Designing a minibinder for a PRC-barrel domain-containing protein

The surface this binder covers is a patch of strands and loops, with both hydrophobic and charged side chains, on a PRC-barrel domain-containing protein from unclassified Candidatus Saccharibacteria. Every structure and binding outcome here is computed, and none is an experimental measurement.

Target sequence: MLLRSSQLINLPVMSLQTGEEIASSAKLVINPDNMRIVALELGGDKLDEHPSFLRIEDIRELGNIGFIVDSSEEFVGLEDVISLKNIQEKKFQPVDMRVIDEQKHKLGKIYDTIFSTDNFIIEQICVKRPLFQSLGDTELIIHRDQIVDIKEKEIIVRSTAIKSRQKANREVQQKQQIANPFSKPQPSPQPESSTATE

Starting binder, 82 residues: MKELIKEVIKEKMEAFKPFAKKFIGSKDVDLKKLWNLIKEYAKEKVAEELGSDEEIEKEVDKAFDETYDEVYEEVLKKRKKQ

In silico complex, binder last:
Amino acid sequence: MLLRSSQLINLPVMSLQTGEEIASSAKLVINPDNMRIVALELGGDKLDEHPSFLRIEDIRELGNIGFIVDSSEEFVGLEDVISLKNIQEKKFQPVDMRVIDEQKHKLGKIYDTIFSTDNFIIEQICVKRPLFQSLGDTELIIHRDQIVDIKEKEIIVRSTAIKSRQKANREVQQKQQIANPFSKPQPSPQPESSTATE
Amino acid sequence: MKELIKEVIKEKMEAFKPFAKKFIGSKDVDLKKLWNLIKEYAKEKVAEELGSDEEIEKEVDKAFDETYDEVYEEVLKKRKKQ
């Protein structure tokens, strides 16, 4: 299932241990090498440490009530996970990055991304075109297969990326839908918590 | 011994009822998923206290399944008051 990455921000993080909201999602941590959302940077007054992170693999469930975890003991700091520290230090944030084609035509700026709930990989980037250069459409959806290179402040896409923008945009579900059979990569002997028909 | 098991199960179940009720604005399908997730977490915590055993897991399943309708009805009542 595809969701907008902006739907992952400002969600409560709920503890199964206490039944309480113990944090909220503040920012995404995205690995630019594979476009995978690997963690959430957390906010909230109840955190023992700043910054604190929730790794995608430590989420039991992503539902309409937010992220469900066992307890705040699942939260990590940068000192706990070197690979997360290395990714966070790159400060990769695709929103507001410029998008250009191989011929250096400006296509716009990224305003959101679209990821798969199966693997938390960003499949598409949502680009807002300059208003005065629009030919009737102000938004462009570009599949990650069209990305040629990712630089510090810009993403280079194939010159053919424009052809599919309208179809991809209409097919993206913008409403939050909870169909998450495998939000955590934990070994579970009970697949019933990951119903396939929802 | 078996009464102790039931008391531990009830303690865990009662701790999670308020958690489920907070989401009265959610669609009913999500409440059943949430209840099953809480049930599986409760099995893990009961096993940490009392050891892993098939009869203990069956008692947890029974307690949570029997309570689901009660929690669901309390969620519906809370929605009417708002």
């Amino acid at each position: 299932m595809l969701l907008r990455s902006s739907q992952l921000i400002n969600l409560p993080v709920m503890s199964l241990q206490t039944g309480e909201e113990i944090a909220s999602s503040a920012k995404l941590v995205i690995n630019p090498d594979n476009m995978r959302i690997v963690a959430l940077e957390l906010g909230g007054d109840k955190l023992d440490e700043h910054p604190s992170f929730l790794r995608i693999e430590d989420i039991r469930e992503l539902g309409n009530i937010g992220f469900i975890v066992d307890s705040s003991e699942e939260f990590v700091g940068l000192e706990d996970v070197i690979s997360l520290k290395n990714i966070q230090e790159k400060k990769f944030q695709p929103v507001d990055m410029r998008v250009i084609d191989e011929q250096k035509h400006k296509l716009g700026k990224i305003y959101d991304t679209i990821f798969s709930t199966d693997n938390f990989i960003i499949e598409q980037i949502c680009v807002k075109r300059p208003l005065f250069q629009s030919l009737g459409d102000t938004e462009l959806i570009i599949h990650r297969d069209q990305i040629v290179d990712i630089k510090e402040k810009e993403i280079i896409v194939r010159s053919t990326a424009i052809k599919s923008r309208q179809k991809a945009n209409r097919e993206v579900q913008q409403k939050q839908q909870i169909a998450n059979p495998f939000s955590k990569p934990q070994p579970s002997p009970q697949p019933e918590s990951s119903t396939a028909t929802e | 011994m078996k009464e102790l098991i039931k008391e531990v199960i009830k303690e865990k179940m009662e701790a999670f009822k308020p958690f489920a009720k907070k989401f009265i604005g959610s669609k009913d399908v999500d409440l059943k998923k949430l209840w099953n997730l809480i049930k599986e977490y409760a099995k893990e915590k009961v096993a940490e206290e009392l050891g892993s055993d098939e009869e203990i897991e069956k008692e947890v399943d029974k307690a949570f399944d029997e309570t689901y309708d009660e929690v669901y009805e309390e969620v519906l009542k809370k929605r009417k008051k708002q």

Each trial edits the current lead, the best binder so far.

Trial 1. Compared with the starting design, does the K12Q/I38F version bind the target better? Result: Yes, predicted binding improves greatly. The starting binder has no reliable placement. Now its Phe38, on helix 2, rests against target Leu16 and Gly19, while its Gln12, on helix 1, grazes target Leu16 and Gln17. The ring plausibly supplies a hydrophobic anchor, though either edit could contribute. This becomes the current lead.

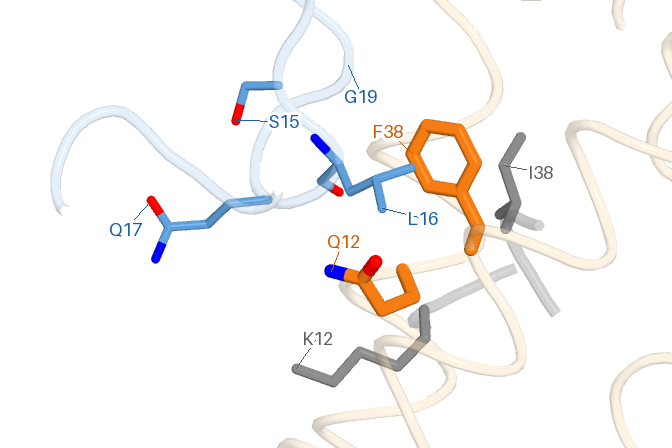
I38F and K12Q near target Ser15, Leu16, Gln17 and Gly19, with old side chains gray, new ones orange and target residues blue. In every panel, a dashed line is a polar contact in that particular model; only those that persist from model to model count as bonds in the text.

Trial 2. Does Q12F/L37H improve complementarity at the interface? Result: No, modelled binding worsens sharply. In the current lead, Gln12 only brushes the target, whereas Leu37 lies against target Arg60 and Glu61. The variant cannot be placed with confidence. Polar histidine may fit leucine's spot poorly, or the added phenylalanine may interfere.

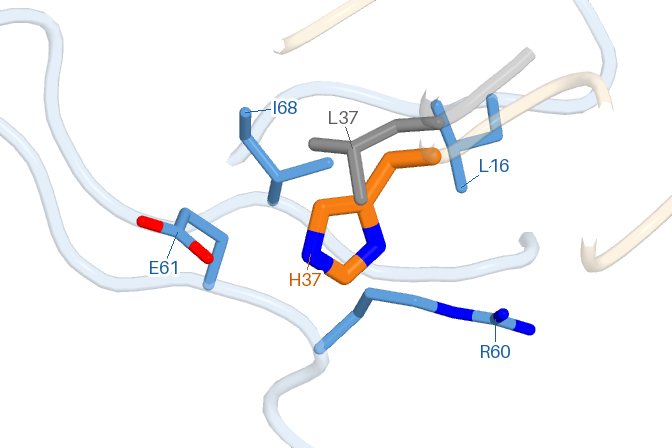
L37H laid onto the earlier pose, with target Leu16, Arg60, Glu61 and Ile68.

Trial 3. Does L37Y/E44S confer improved recognition of the target? Result: No, predicted recognition is far worse. Binder Leu37 and Glu44 both meet target Arg60, the first by packing and the second through a salt bridge. Replacing them leaves no dependable binding arrangement, perhaps because helix 2 gives up both holds at once.

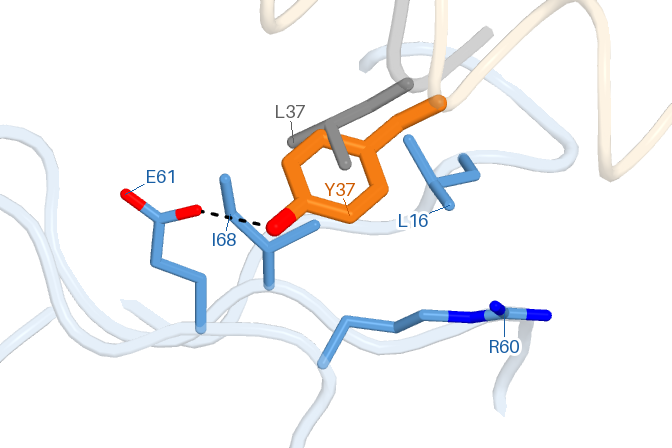
L37Y with target Leu16, Arg60, Glu61 and Ile68.

Trial 4. Does P18K/K33R make the binder–target association less stable? Result: No, the computed association becomes more stable. Binder Pro18 only skims target Thr18 and Gly19, but lysine reaches target Glu20 and forms a salt bridge. Binder Arg33 keeps its predecessor's bridge to target Glu61 and adds packing. Positive charges suit these acidic partners, and both edits enter the current lead.

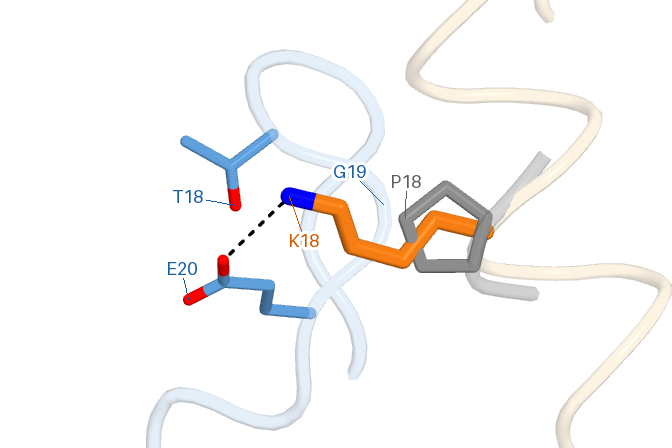
P18K with target Thr18, Gly19 and Glu20.

Trial 5. What happens to binding when the binder carries L37E/Y41E? Result: Binding is expected to deteriorate severely. Binder Leu37 sits against target Leu16, Arg60 and Glu61, and binder Tyr41 against target Leu16, Gln17 and Asp70. With glutamates, no convincing placement emerges. They probably cover the leucine poorly and repel the nearby acids.

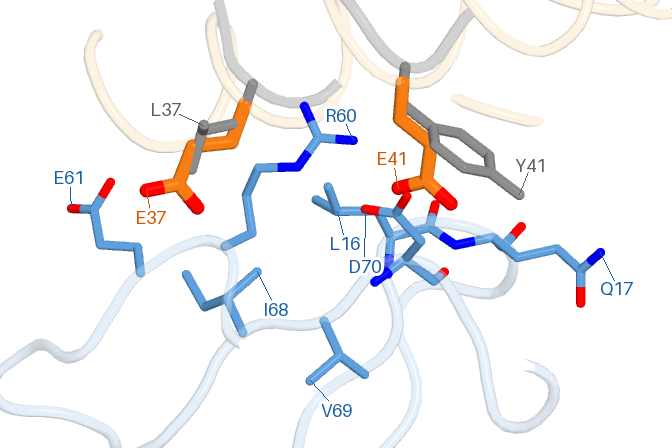
Y41E and L37E laid onto the earlier pose, near target Leu16, Gln17, Arg60, Glu61 and Asp70.

Trial 6. Compared with the current lead, does the F23R/K45F version bind better? Result: No, predicted binding declines steeply. Binder Phe23 contacts target Met14 and Ile65, while arginine retains only Ile65. Binder position 45 loses its faint touch on target Gln17, and binder Lys22 loses its bridge to target Glu21. Poorer hydrophobic coverage is a likely contributor.

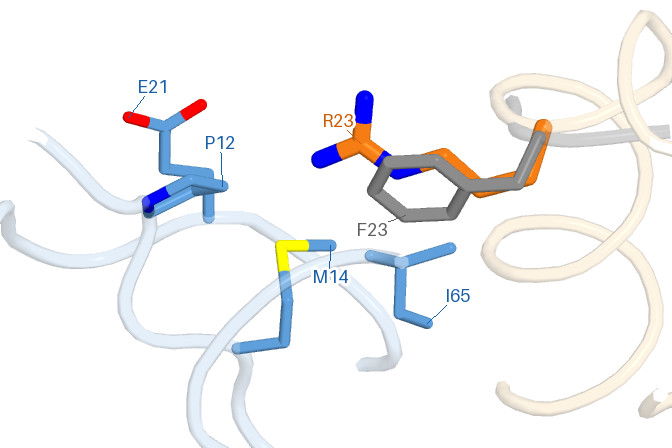
F23R with target Pro12, Met14, Glu21 and Ile65.

Trial 7. Does F19T/Y41K make the interface more complementary? Result: No, modelled binding worsens. Binder Phe19 spans target Met14, Gly19, Ile65 and Ile68. Threonine keeps Met14 and hydrogen-bonds to the Gly19 backbone, but reaches neither isoleucine. Binder Lys41 gains a salt bridge to target Asp70, and some packing appears elsewhere, apparently too little to replace the aromatic rings.

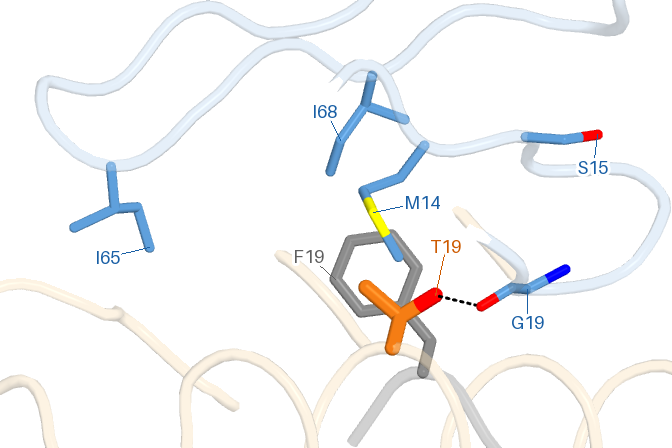
F19T with target Met14, Ser15, Gly19, Ile65 and Ile68.

Trial 8. Does L37W/E44Y improve recognition of the target? Result: No, computed recognition is much poorer. Binder Trp37 keeps target Leu16 and Glu61 but lets go of Arg60. Binder Tyr44 makes no lasting contact in place of the Arg60 salt bridge, and binder Phe19 slips off target Ile68. Tryptophan may be too bulky, though the lost bridge could matter too.

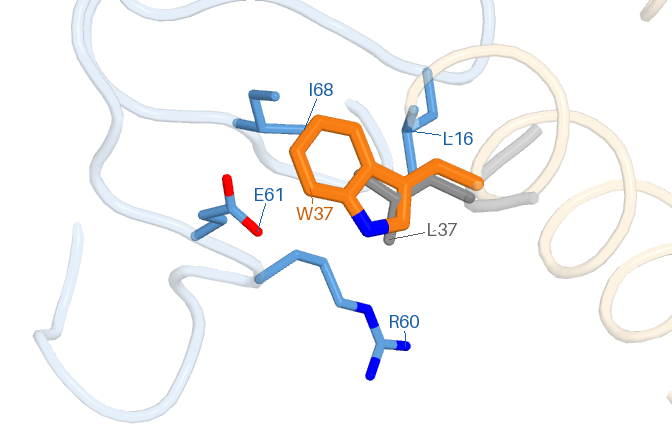
L37W with target Leu16, Arg60, Glu61 and Ile68.

Trial 9. Does A15R/Y41K make the association less stable? Result: Yes, it is predicted to be far less stable. Binder Ala15 fits against target Thr18, and binder Tyr41 covers target Leu16, Gln17 and Asp70. The variant has no trustworthy placement. Since Y41K still allows one in trial 7, crowding by arginine is a reasonable suspect.

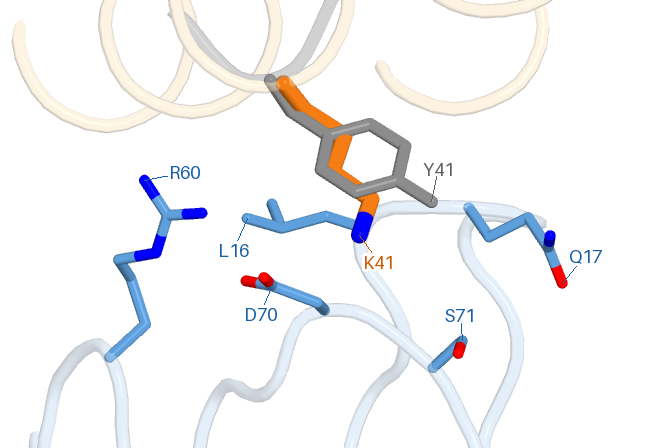
Y41K laid onto the earlier pose, near target Leu16, Gln17, Arg60 and Asp70.

Trial 10. What happens when the binder carries L34D/F38Q? Result: Binding is expected to weaken greatly. Binder Leu34 lightly touches target Ile68, and binder Phe38 covers target Leu16 and Gly19. After the edits, the binder's position is uncertain, presumably because polar groups are poor partners for this nonpolar surface.

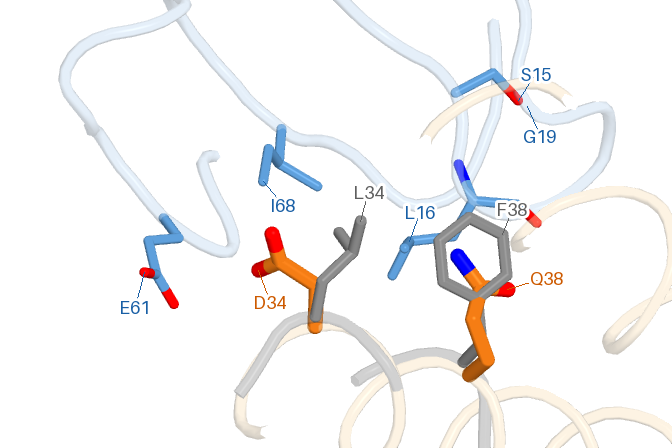
F38Q and L34D laid onto the earlier pose, near target Leu16, Gly19, Glu61 and Ile68.

Trial 11. Does the R33Q/F38L version bind better than the current lead? Result: No, predicted binding drops a long way. Binder Gln33 offers target Glu61 a hydrogen bond instead of a salt bridge. Binder Leu38 keeps target Leu16 but misses Gly19, and binder Phe19 loses target Ile68. Both the missing charge and the smaller side chain may count.

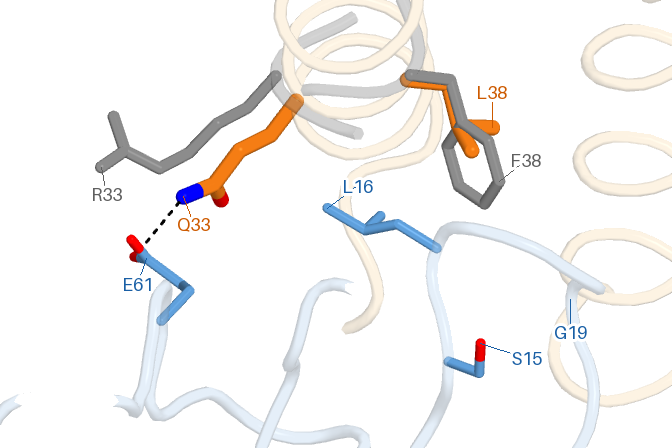
F38L and R33Q with target Ser15, Leu16, Gly19 and Glu61.

Trial 12. Does L31F/L34I improve complementarity with the target? Result: Yes, modelled binding improves. Binder position 31 has no persistent target contact before or after, and position 34 still just grazes target Ile68, so their own contacts do not explain the gain. Binder Leu37 now packs against Ile68, which suggests an indirect adjustment. Both edits join the current lead.

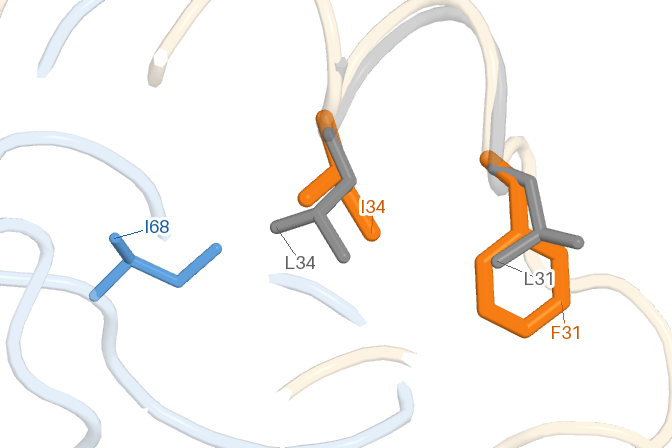
L34I and L31F with target Ile68, the old binder laid onto the new pose.

Trial 13. Does R33E/F38M confer better recognition? Result: No, predicted recognition worsens. Binder Glu33 puts a negative charge beside target Glu61, where arginine forms a salt bridge. Methionine at binder position 38, like leucine, holds target Leu16 without Gly19, and binder Phe19 again loses target Ile68. Repulsion and reduced packing probably share the cost.

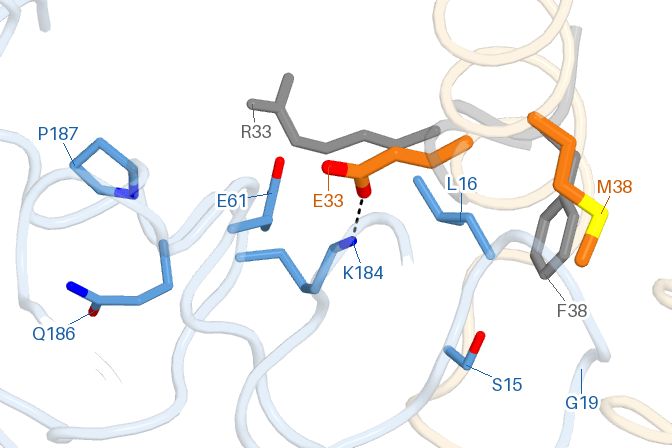
F38M and R33E with target residues including Ser15, Leu16, Gly19 and Glu61.

Trial 14. Does F19K/R33Y destabilize the association? Result: Yes, computed stability falls sharply. The binder shifts, and its Lys19 meets target Gln17 and Thr18 instead of the hydrophobic cluster that phenylalanine covers. Binder Tyr33 packs and hydrogen-bonds with target Glu61, without a salt bridge. Binder Lys22 takes over target Glu20 from binder Lys18, which seems insufficient compensation.

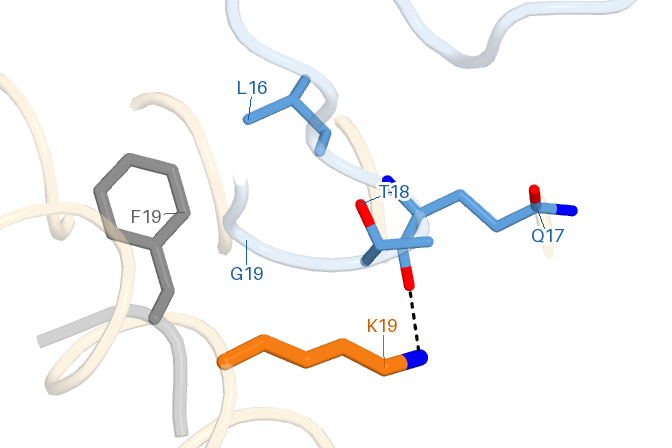
F19K with target Leu16, Gln17, Thr18 and Gly19, the old binder laid onto the new pose.

Trial 15. What happens to binding with K22V/I34V? Result: It is expected to stay about level. Binder position 22 gives up its packing on target Met14 and its bridge to Glu21, while binder Val34 brushes target Ile68 and Gln177 in a shifted pose. The lysine's contacts may be dispensable, or the shift may offset their loss. The current lead stays.

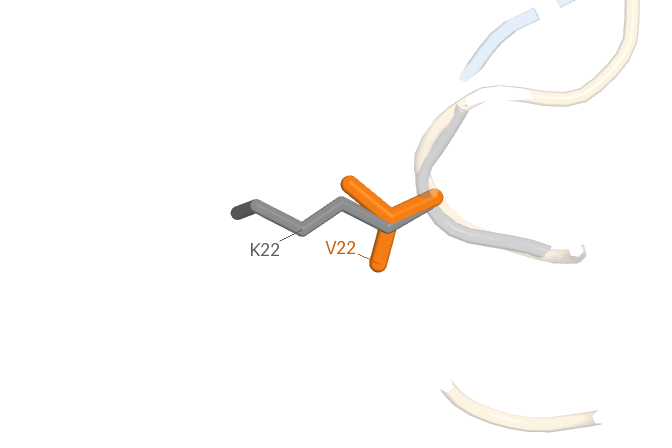
K22V, with the old binder laid onto the new pose and no target residue near enough to draw.

The best design overall comes from trial 12. It carries K12Q/P18K/L31F/K33R/L34I/I38F and is predicted to bind far better than the start, with a confidently modelled interface.

Final sequence: MKELIKEVIKEQMEAFKKFAKKFIGSKDVDFKRIWNLFKEYAKEKVAEELGSDEEIEKEVDKAFDETYDEVYEEVLKKRKKQ

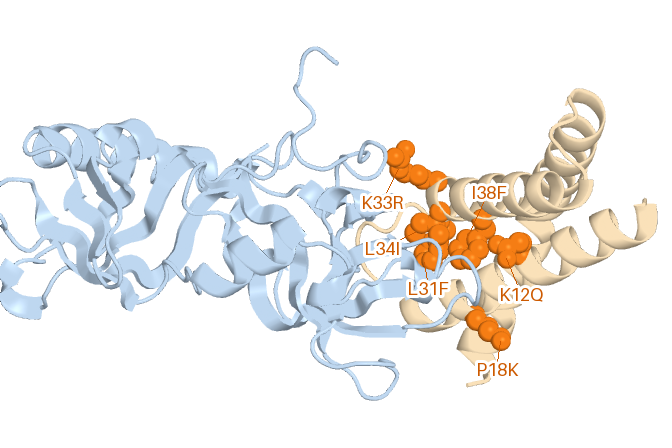
The whole final complex, with the target pale blue, the binder pale orange and side chains that differ from the start as orange spheres.

So what does this target want? Because the edits come in pairs, preferences at single positions are inferences. The predictions favor a hydrophobic centre. On helix 1, binder Phe19 and Phe23 cover target Met14 and Ile65, with Phe19 also reaching Gly19 and Ile68, while small Ala15 fits against target Thr18. On helix 2, binder Leu37, Phe38 and Tyr41 gather around target Leu16, with a medium aliphatic side chain favored at 37 and aromatic rings at 38 and 41.

Around that centre, the predictions favor opposite charges: binder Lys18 with target Glu20, binder Arg33 with target Glu61, and binder Glu44 with target Arg60. The bridge from binder Lys22 appears less important. They disfavor giving up the interface's aromatic rings, putting polar or bulky groups at binder position 37, and placing new acids beside target Glu61 or Asp70.